Biochemist: The target is a YjcQ family protein from Acidaminococcus massiliensis, possibly just one domain, and the binder is an 88-residue minibinder.

Target: MDNIRIIYRILSVLNSSMDTETFDERSLSPETLGITRARLLSLMRMLIQGGLVEGISVDVDTDGHFLVSKGRPRITLKGLDRLYPHDDYEKPKPNPLYTHGI

Starting binder: SLMEEILKLALRLYELVKRKLEKEGSEEAKKLKEIIFRIMFRILYYYDRGREKEMKKNVKIFLERVKDVVEKDEEMKEIEKELKKLVN

Predicted complex (target, then binder):
């Protein structure tokens, strides 16, 4: 069980969720990811602190308990940059709609 | 499968190198840790999409970036040797 593989899956799920109006929380459940709740929340806290995820907060109190805000987790631009390969390995084809929308 | 065997070995080597870099704690070690994290993400990206050639290319990049760390550790050298066989 590799933390970096789980982080990759978390970011991939959040990227895919941008295509839907609602977020299915089961897609990031401990059961779906095959990890404990504590590990999931630790990884989410790391991703939020690193600026890869936003929209919620995960804090740890002095007793070691996780405090999770209500809300929808979202991938940031920094998270998207991490998720996709850089251009120096291959040139992605331009997305005409994306290019025109900016 | 070949891609799964490559990924398993690459992830194992990544964890060993990461732990050594965390123990070292230098600015150079911190920079290398971030670099190999990004390379591992590219490896996972191509693995997930079945793009074996691109995955192998990025494993080779990973091995080059960690060679100085790997050469000082026997377990890491064994993993590197196996990975090189699989990625040519």
């Amino acid at each position: 069980m590799d933390n970096i593989r789980i982080i990759y899956r978390i970011l991939s799920v959040l990227n895919s969720s941008m295509d839907t109006e609602t977020f299915d929380e089961r897609s990031l459940s401990p059961e779906t990811l095959g990890i404990t709740r504590a590990r999931l929340l630790s990884l989410m806290r790391m991703l939020i602190q690193g600026g890869l995820v936003e929209g919620i907060s995960v804090d740890v109190d002095t007793d070691g308990h996780f405090l999770v805000s209500k809300g929808r987790p979202r991938i940031t631009l920094k998270g998207l940059d991490r998720l996709y390969p850089h251009d120096d390995y291959e040139k992605p084809k331009p997305n005409p709609l994306y290019t025109h929308g900016i | 499968s070949l891609m799964e065997e490559i990924l398993k070995l690459a992830l194992r080597l990544y964890e060993l190198v990461k732990r050594k870099l965390e123990k070292e704690g230098s600015e150079e070690a911190k920079k290398l840790k971030e670099i190999i994290f990004r390379i591992m993400f590219r490896i996972l990206y191509y693995y997930d999409r079945g793009r074996e050639k691109e995955m192998k290319k990025n494993v080779k990049i990973f091995l080059e970036r960690v060679k100085d760390v790997v050469e000082k550790d026997e377990e890491m050298k064994e993993i590197e040797k196996e990975l090189k066989k699989l990625v040519n």

What is the site like?

Structural biologist: Target helices present I4, I7, Y8 and L83 amid charged R5, D81 and R82, flanked by loop residues such as D2, Y84 and P85. The binder lays its second helix across them, with its first near D2 and I4. Every structure here is computed, and every rise, fall or tie is an estimate, not a measurement.

Biochemist: With the starting binder as the reference, what does I35L do?

Structural biologist: It scores level with the reference and is not kept. Neither isomer makes lasting contact with the target from this second-helix position.

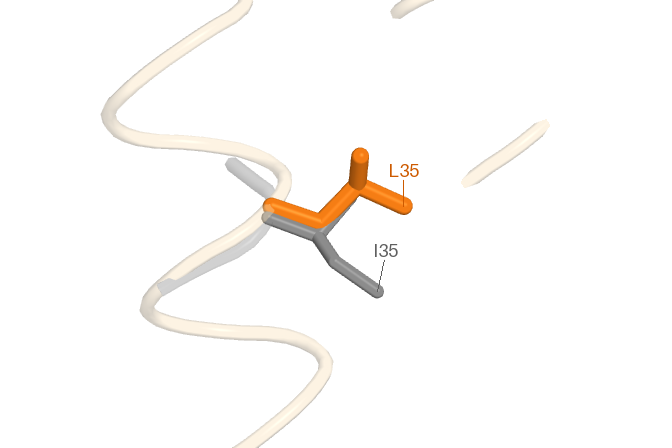
I35L, with no target residue near enough to draw; close-ups show old side chains in gray, new ones in orange and target residues in blue. Throughout, dashed lines are the polar contacts of just the one model drawn; the discussion ignores those that don't recur across predictions.

Biochemist: And F41L+R51E+K57R?

Structural biologist: Predicted affinity is about unchanged, so the reference stays. Binder F41 lies against the target's I4, I7, Y8, L11, R82 and L83; the smaller leucine retains only I4, Y8 and R82. Loop residue 51 loses its salt bridge to target E90, and R57 just grazes target Y89. New contacts, including binder F37 with target I7, may compensate.

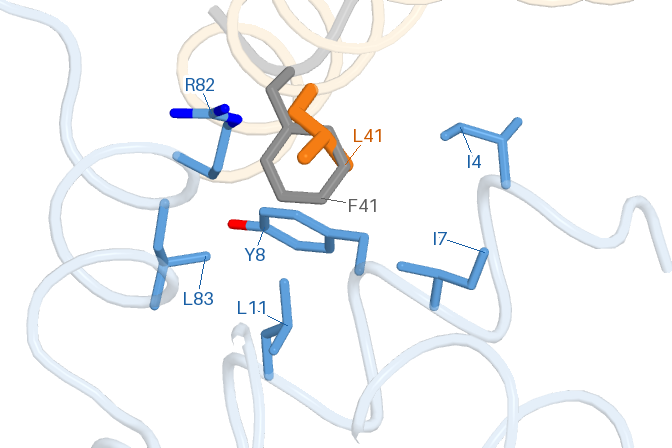
F41L among target I4, I7, Y8, L11, R82 and L83.

Biochemist: What about R38H+D48F?

Structural biologist: It is far inferior by the score, with no reliable placement on the target. In the reference, binder R38 pairs with target D81 and hydrogen-bonds to H86, while binder D48 brushes target Y8. A shorter, mostly neutral histidine may miss the salt bridge, or phenylalanine may crowd Y8.

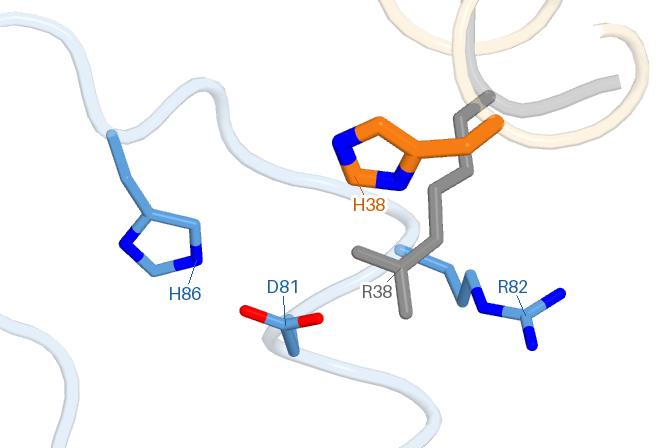
R38H with target D81, R82 and H86.

Biochemist: How does R65K fare?

Structural biologist: It ties with the reference, which stands. This third-helix position keeps its positive charge and has no persistent target partner either way.

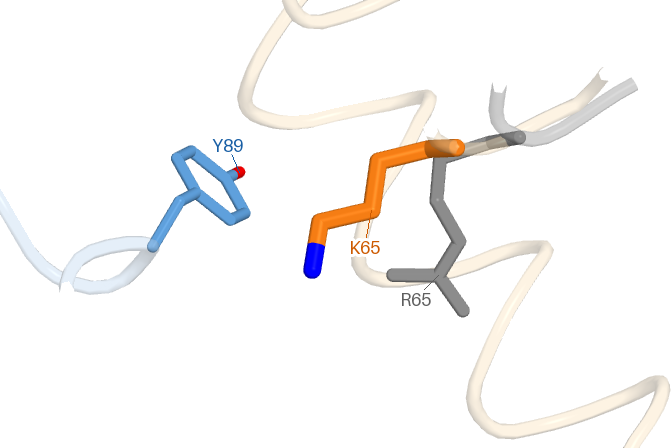
R65K with target Y89.

Biochemist: And L11Y+R42N+E54G?

Structural biologist: That mutant is predicted to diminish binding. Binder positions 11 and 42 still touch target D2 and P85 respectively, but the binder shifts, and its E34 loses a salt bridge to target R82. Tyrosine's bulk could be responsible, or glycine could loosen the third helix away from the interface.

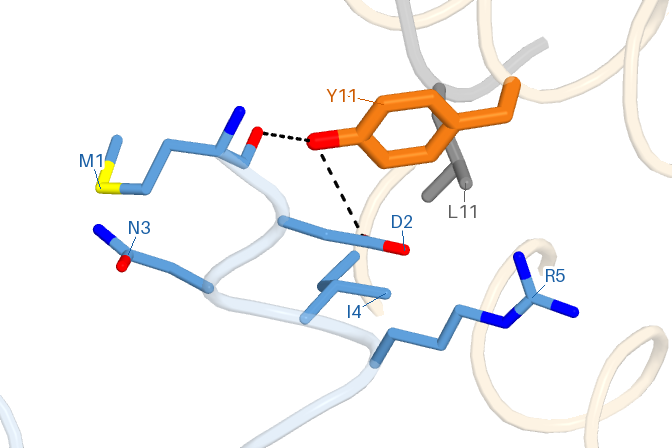
L11Y beside target M1, D2, N3, I4 and R5.

Biochemist: What happens with E34D+F41M+L63I?

Structural biologist: Predicted affinity increases, and this mutant becomes the reference. The binder's shorter D34 preserves the bridge to target R82. M41 covers target Y8, R82 and L83, less than phenylalanine did, while binder F37 reaches target I7. I63 lies off the interface. Flexible methionine may let the helix settle more comfortably, but no change can be credited alone.

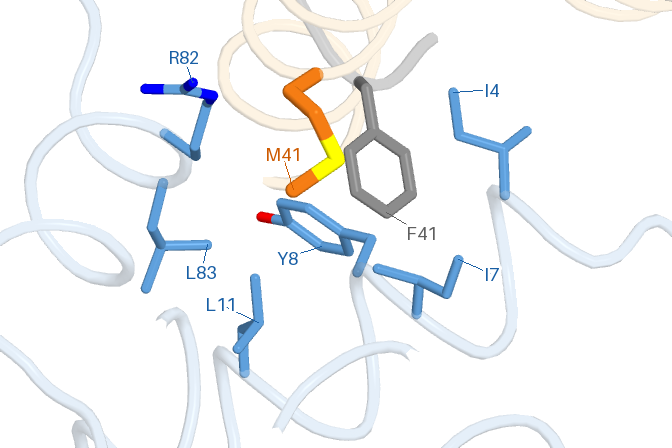
F41M among target I4, I7, Y8, L11, R82 and L83.

Biochemist: And I35L on this background?

Structural biologist: It scores about the same, and isoleucine stays. The binder's placement moves, yet residue 35 still forms no stable target contact.

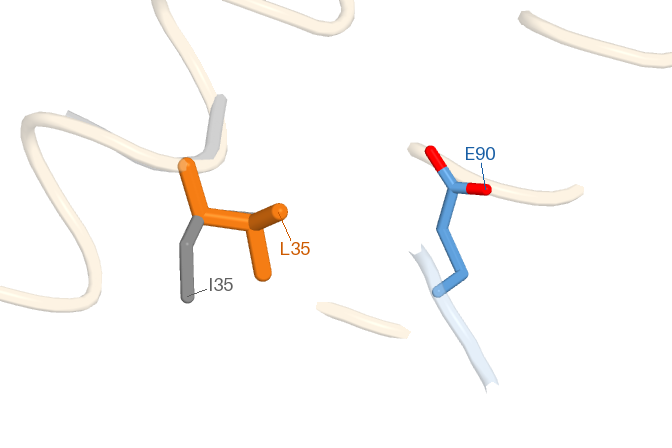
I35L with target E90.

Biochemist: What does R38E do?

Structural biologist: It is predicted to impair binding. Binder R38 bridges to target D81 while lying against the like-charged R82. Glutamate bridges to R82 instead and gives up D81. I infer that the D81 pairing matters more, since binder D34 already serves R82, and another acid may repel both aspartates.

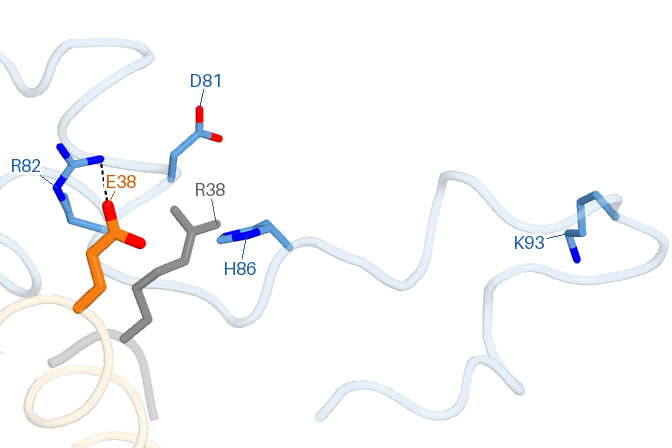
R38E with target D81, R82, H86 and K93.

Biochemist: How about D34E+F37W+L44F?

Structural biologist: The score hardly moves, so none is adopted. Binder E34 still pairs with target R82. W37 keeps target I4, I7 and R82, adding a hydrogen bond to the R82 backbone, and F44 touches target I4, R5 and Y8 as leucine does. The larger rings appear to fit, but losses elsewhere, such as binder Y45 leaving target P85, may cancel any benefit.

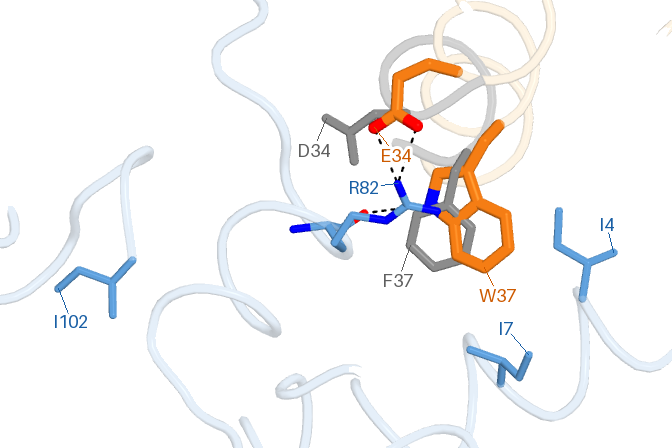
F37W and D34E with target I4, I7, R82 and I102.

Biochemist: And Y46H+D48L?

Structural biologist: Predicted affinity decreases sharply, and no dependable binding arrangement emerges. In the reference, binder Y46 rests on target P85, and D48 hydrogen-bonds to target Y8, which leucine cannot do. Both mutants with a hydrophobic residue 48 fare badly, suggesting a polar preference, though each carries another change.

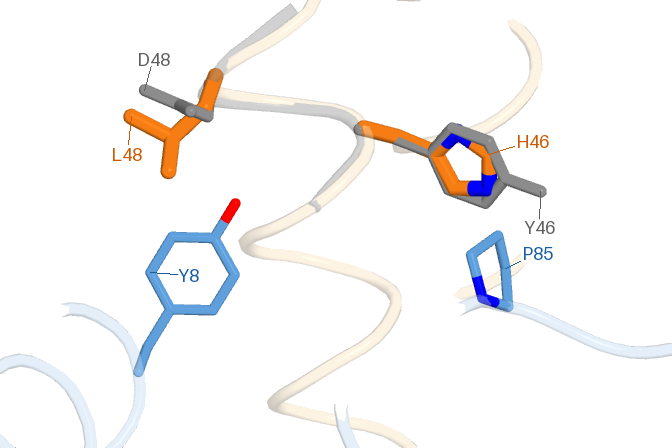
D48L and Y46H with target Y8 and P85, the mutant overlaid on the earlier design's pose.

Biochemist: What about L11F?

Structural biologist: It scores far below the reference, and its position on the target becomes uncertain. The binder's L11, on the first helix, sits against target R5. A rigid ring is probably too bulky there, consistent with the earlier tyrosine mutant.

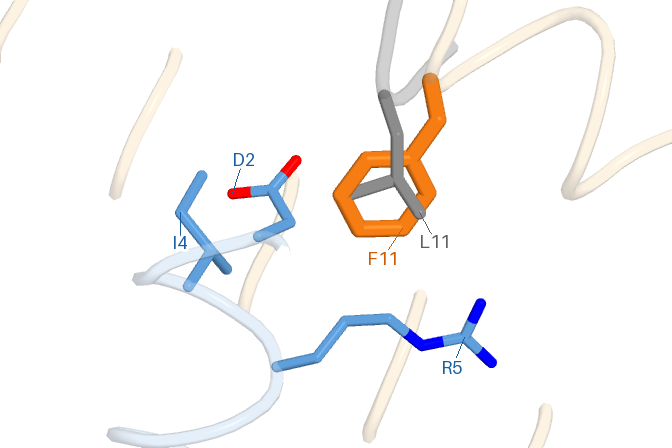
L11F beside target D2, I4 and R5.

Biochemist: And Y14I?

Structural biologist: This is predicted to diminish binding greatly, leaving no trustworthy model of the complex. Binder Y14 lies against target I4. Isoleucine is hydrophobic too, but shorter and branched near the backbone, so it may fail to supply the ring's reach and broad face.

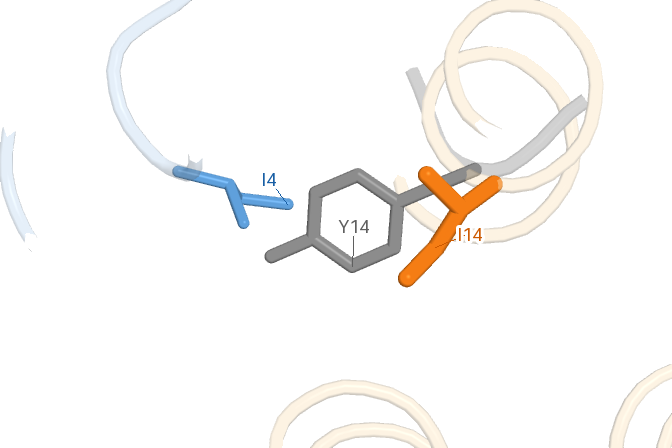
Y14I with target I4.

Biochemist: How does L11H+Y45I do?

Structural biologist: It is much inferior by the score. Binder H11 trades target R5 for a hydrogen bond to D2, while I45 leaves target Y84 and touches Y8, L83 and P85. The binder shifts, losing its R38 bridge to target D81 and the packing of F37 and M41 on target R82 and L83 respectively. New hydrogen bonds to the target backbone apparently cannot make up for that.

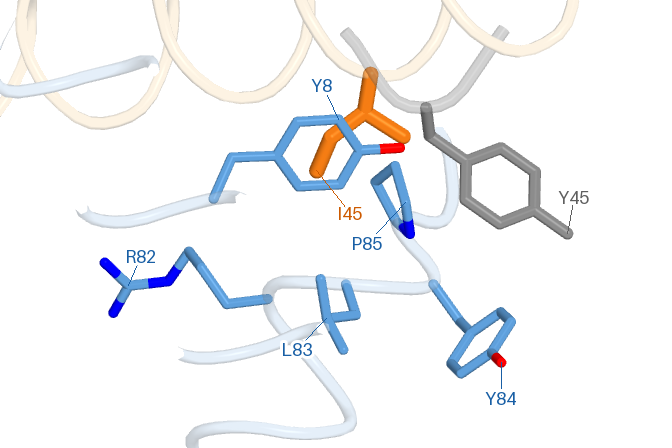
Y45I with target Y8, R82, L83, Y84 and P85.

Biochemist: And E15N+D48E?

Structural biologist: The pair is predicted to boost binding and gives us a new reference. Binder E15 puts negative charge near target D2; neutral asparagine hydrogen-bonds to it instead. E48 stays against target Y8 but loses aspartate's hydrogen bond, so that bond seems dispensable. Relief of repulsion is a plausible explanation, though neither change is tested alone.

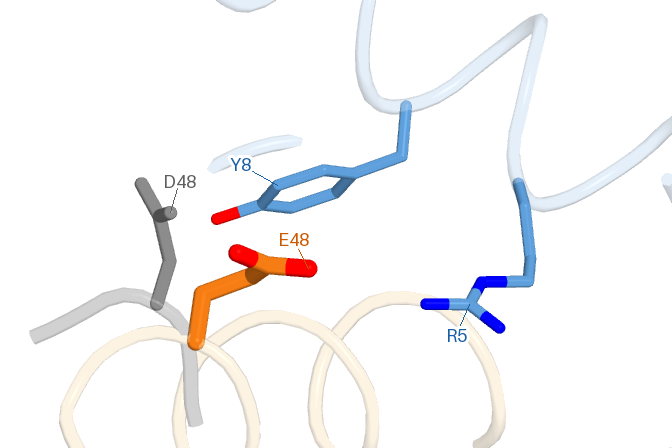
D48E with target R5 and Y8.

Biochemist: What about D34Y+L44F+R49L?

Structural biologist: It falls far below the reference in score, without a credible docked position. It removes the charge pairing binder D34 with target R82, and the group through which binder R49 hydrogen-bonds to target Y8. L44F appears in an earlier neutral mutant, so I suspect those polar losses more.

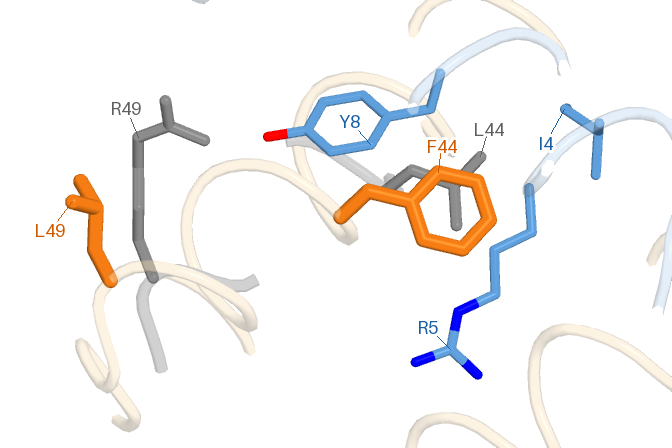
L44F and R49L with target I4, R5 and Y8.

Biochemist: What does R42A do?

Structural biologist: It is predicted to improve binding and is carried forward as the reference. Binder A42 retains arginine's contact with target P85 and adds Y89, which also meets I61 on the binder's third helix. Trimming the long side chain probably makes room for the target loop to nestle in.

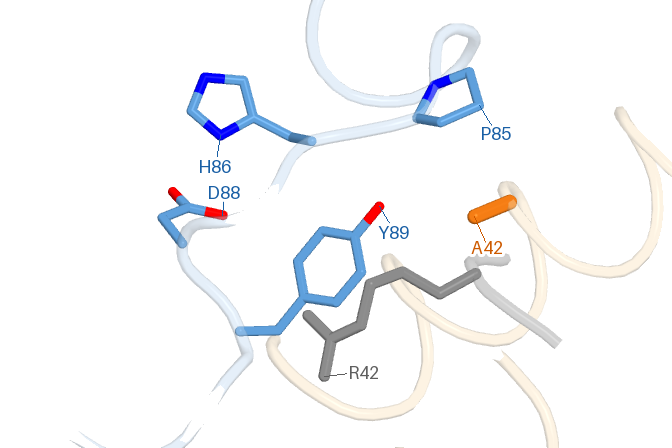
R42A with target P85, H86, D88 and Y89.

Biochemist: And F37M+E64Y?

Structural biologist: Predicted affinity decreases, so the reference holds. Binder M37 keeps target I4 and R82 but loses I7, and binder M40 slips off I4. Y64 gains target P92, and binder R38 hydrogen-bonds to target Y89. Those peripheral gains may not repay thinner central packing, although the changes are not separated.

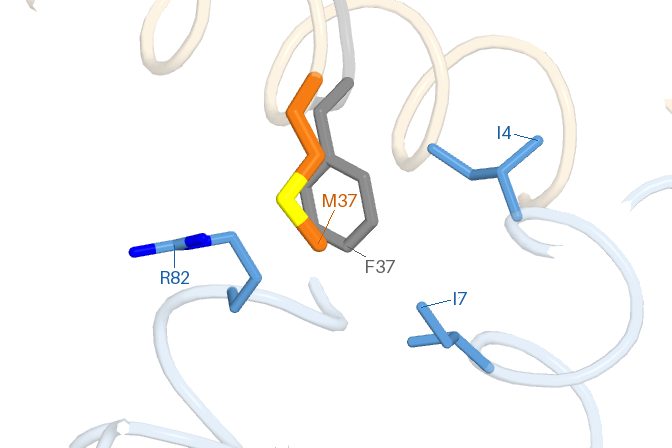
F37M with target I4, I7 and R82.

Biochemist: Which design comes out best overall?

Structural biologist: The one carrying E15N+E34D+F41M+R42A+D48E+L63I. It is far superior to the start by the score, with a confidently predicted interface.

Final binder: SLMEEILKLALRLYNLVKRKLEKEGSEEAKKLKDIIFRIMMAILYYYERGREKEMKKNVKIFIERVKDVVEKDEEMKEIEKELKKLVN

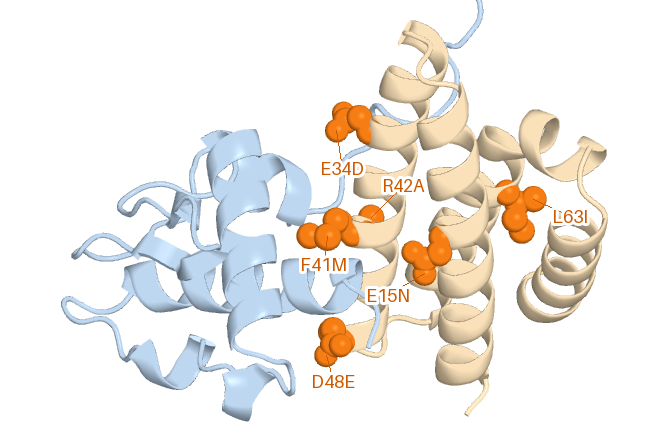
The final complex, with the target pale blue, the binder pale orange and side chains differing from the start as orange spheres.

Biochemist: So what does this target want from a binder?

Structural biologist: The predictions favor a hydrophobic center: binder Y14, F37, M40, M41 and L44 around target I4, extending to I7, Y8 and L83, with Y45 and Y46 on target P85. Position 37 seems to suit an aromatic ring. Around that center they favor an acid at binder 34 for target R82, arginine at 38 for D81, neutral asparagine at 15 for D2, and polar residues at 48 and 49 beside Y8. A small residue at 42 appears to accommodate target Y89.

The clearest things to avoid, each shown by a single change, are phenylalanine at binder 11, isoleucine at 14 and glutamate at 38. Hydrophobic replacements at 34, 48 or 49 look risky too, though that evidence comes only from combined changes.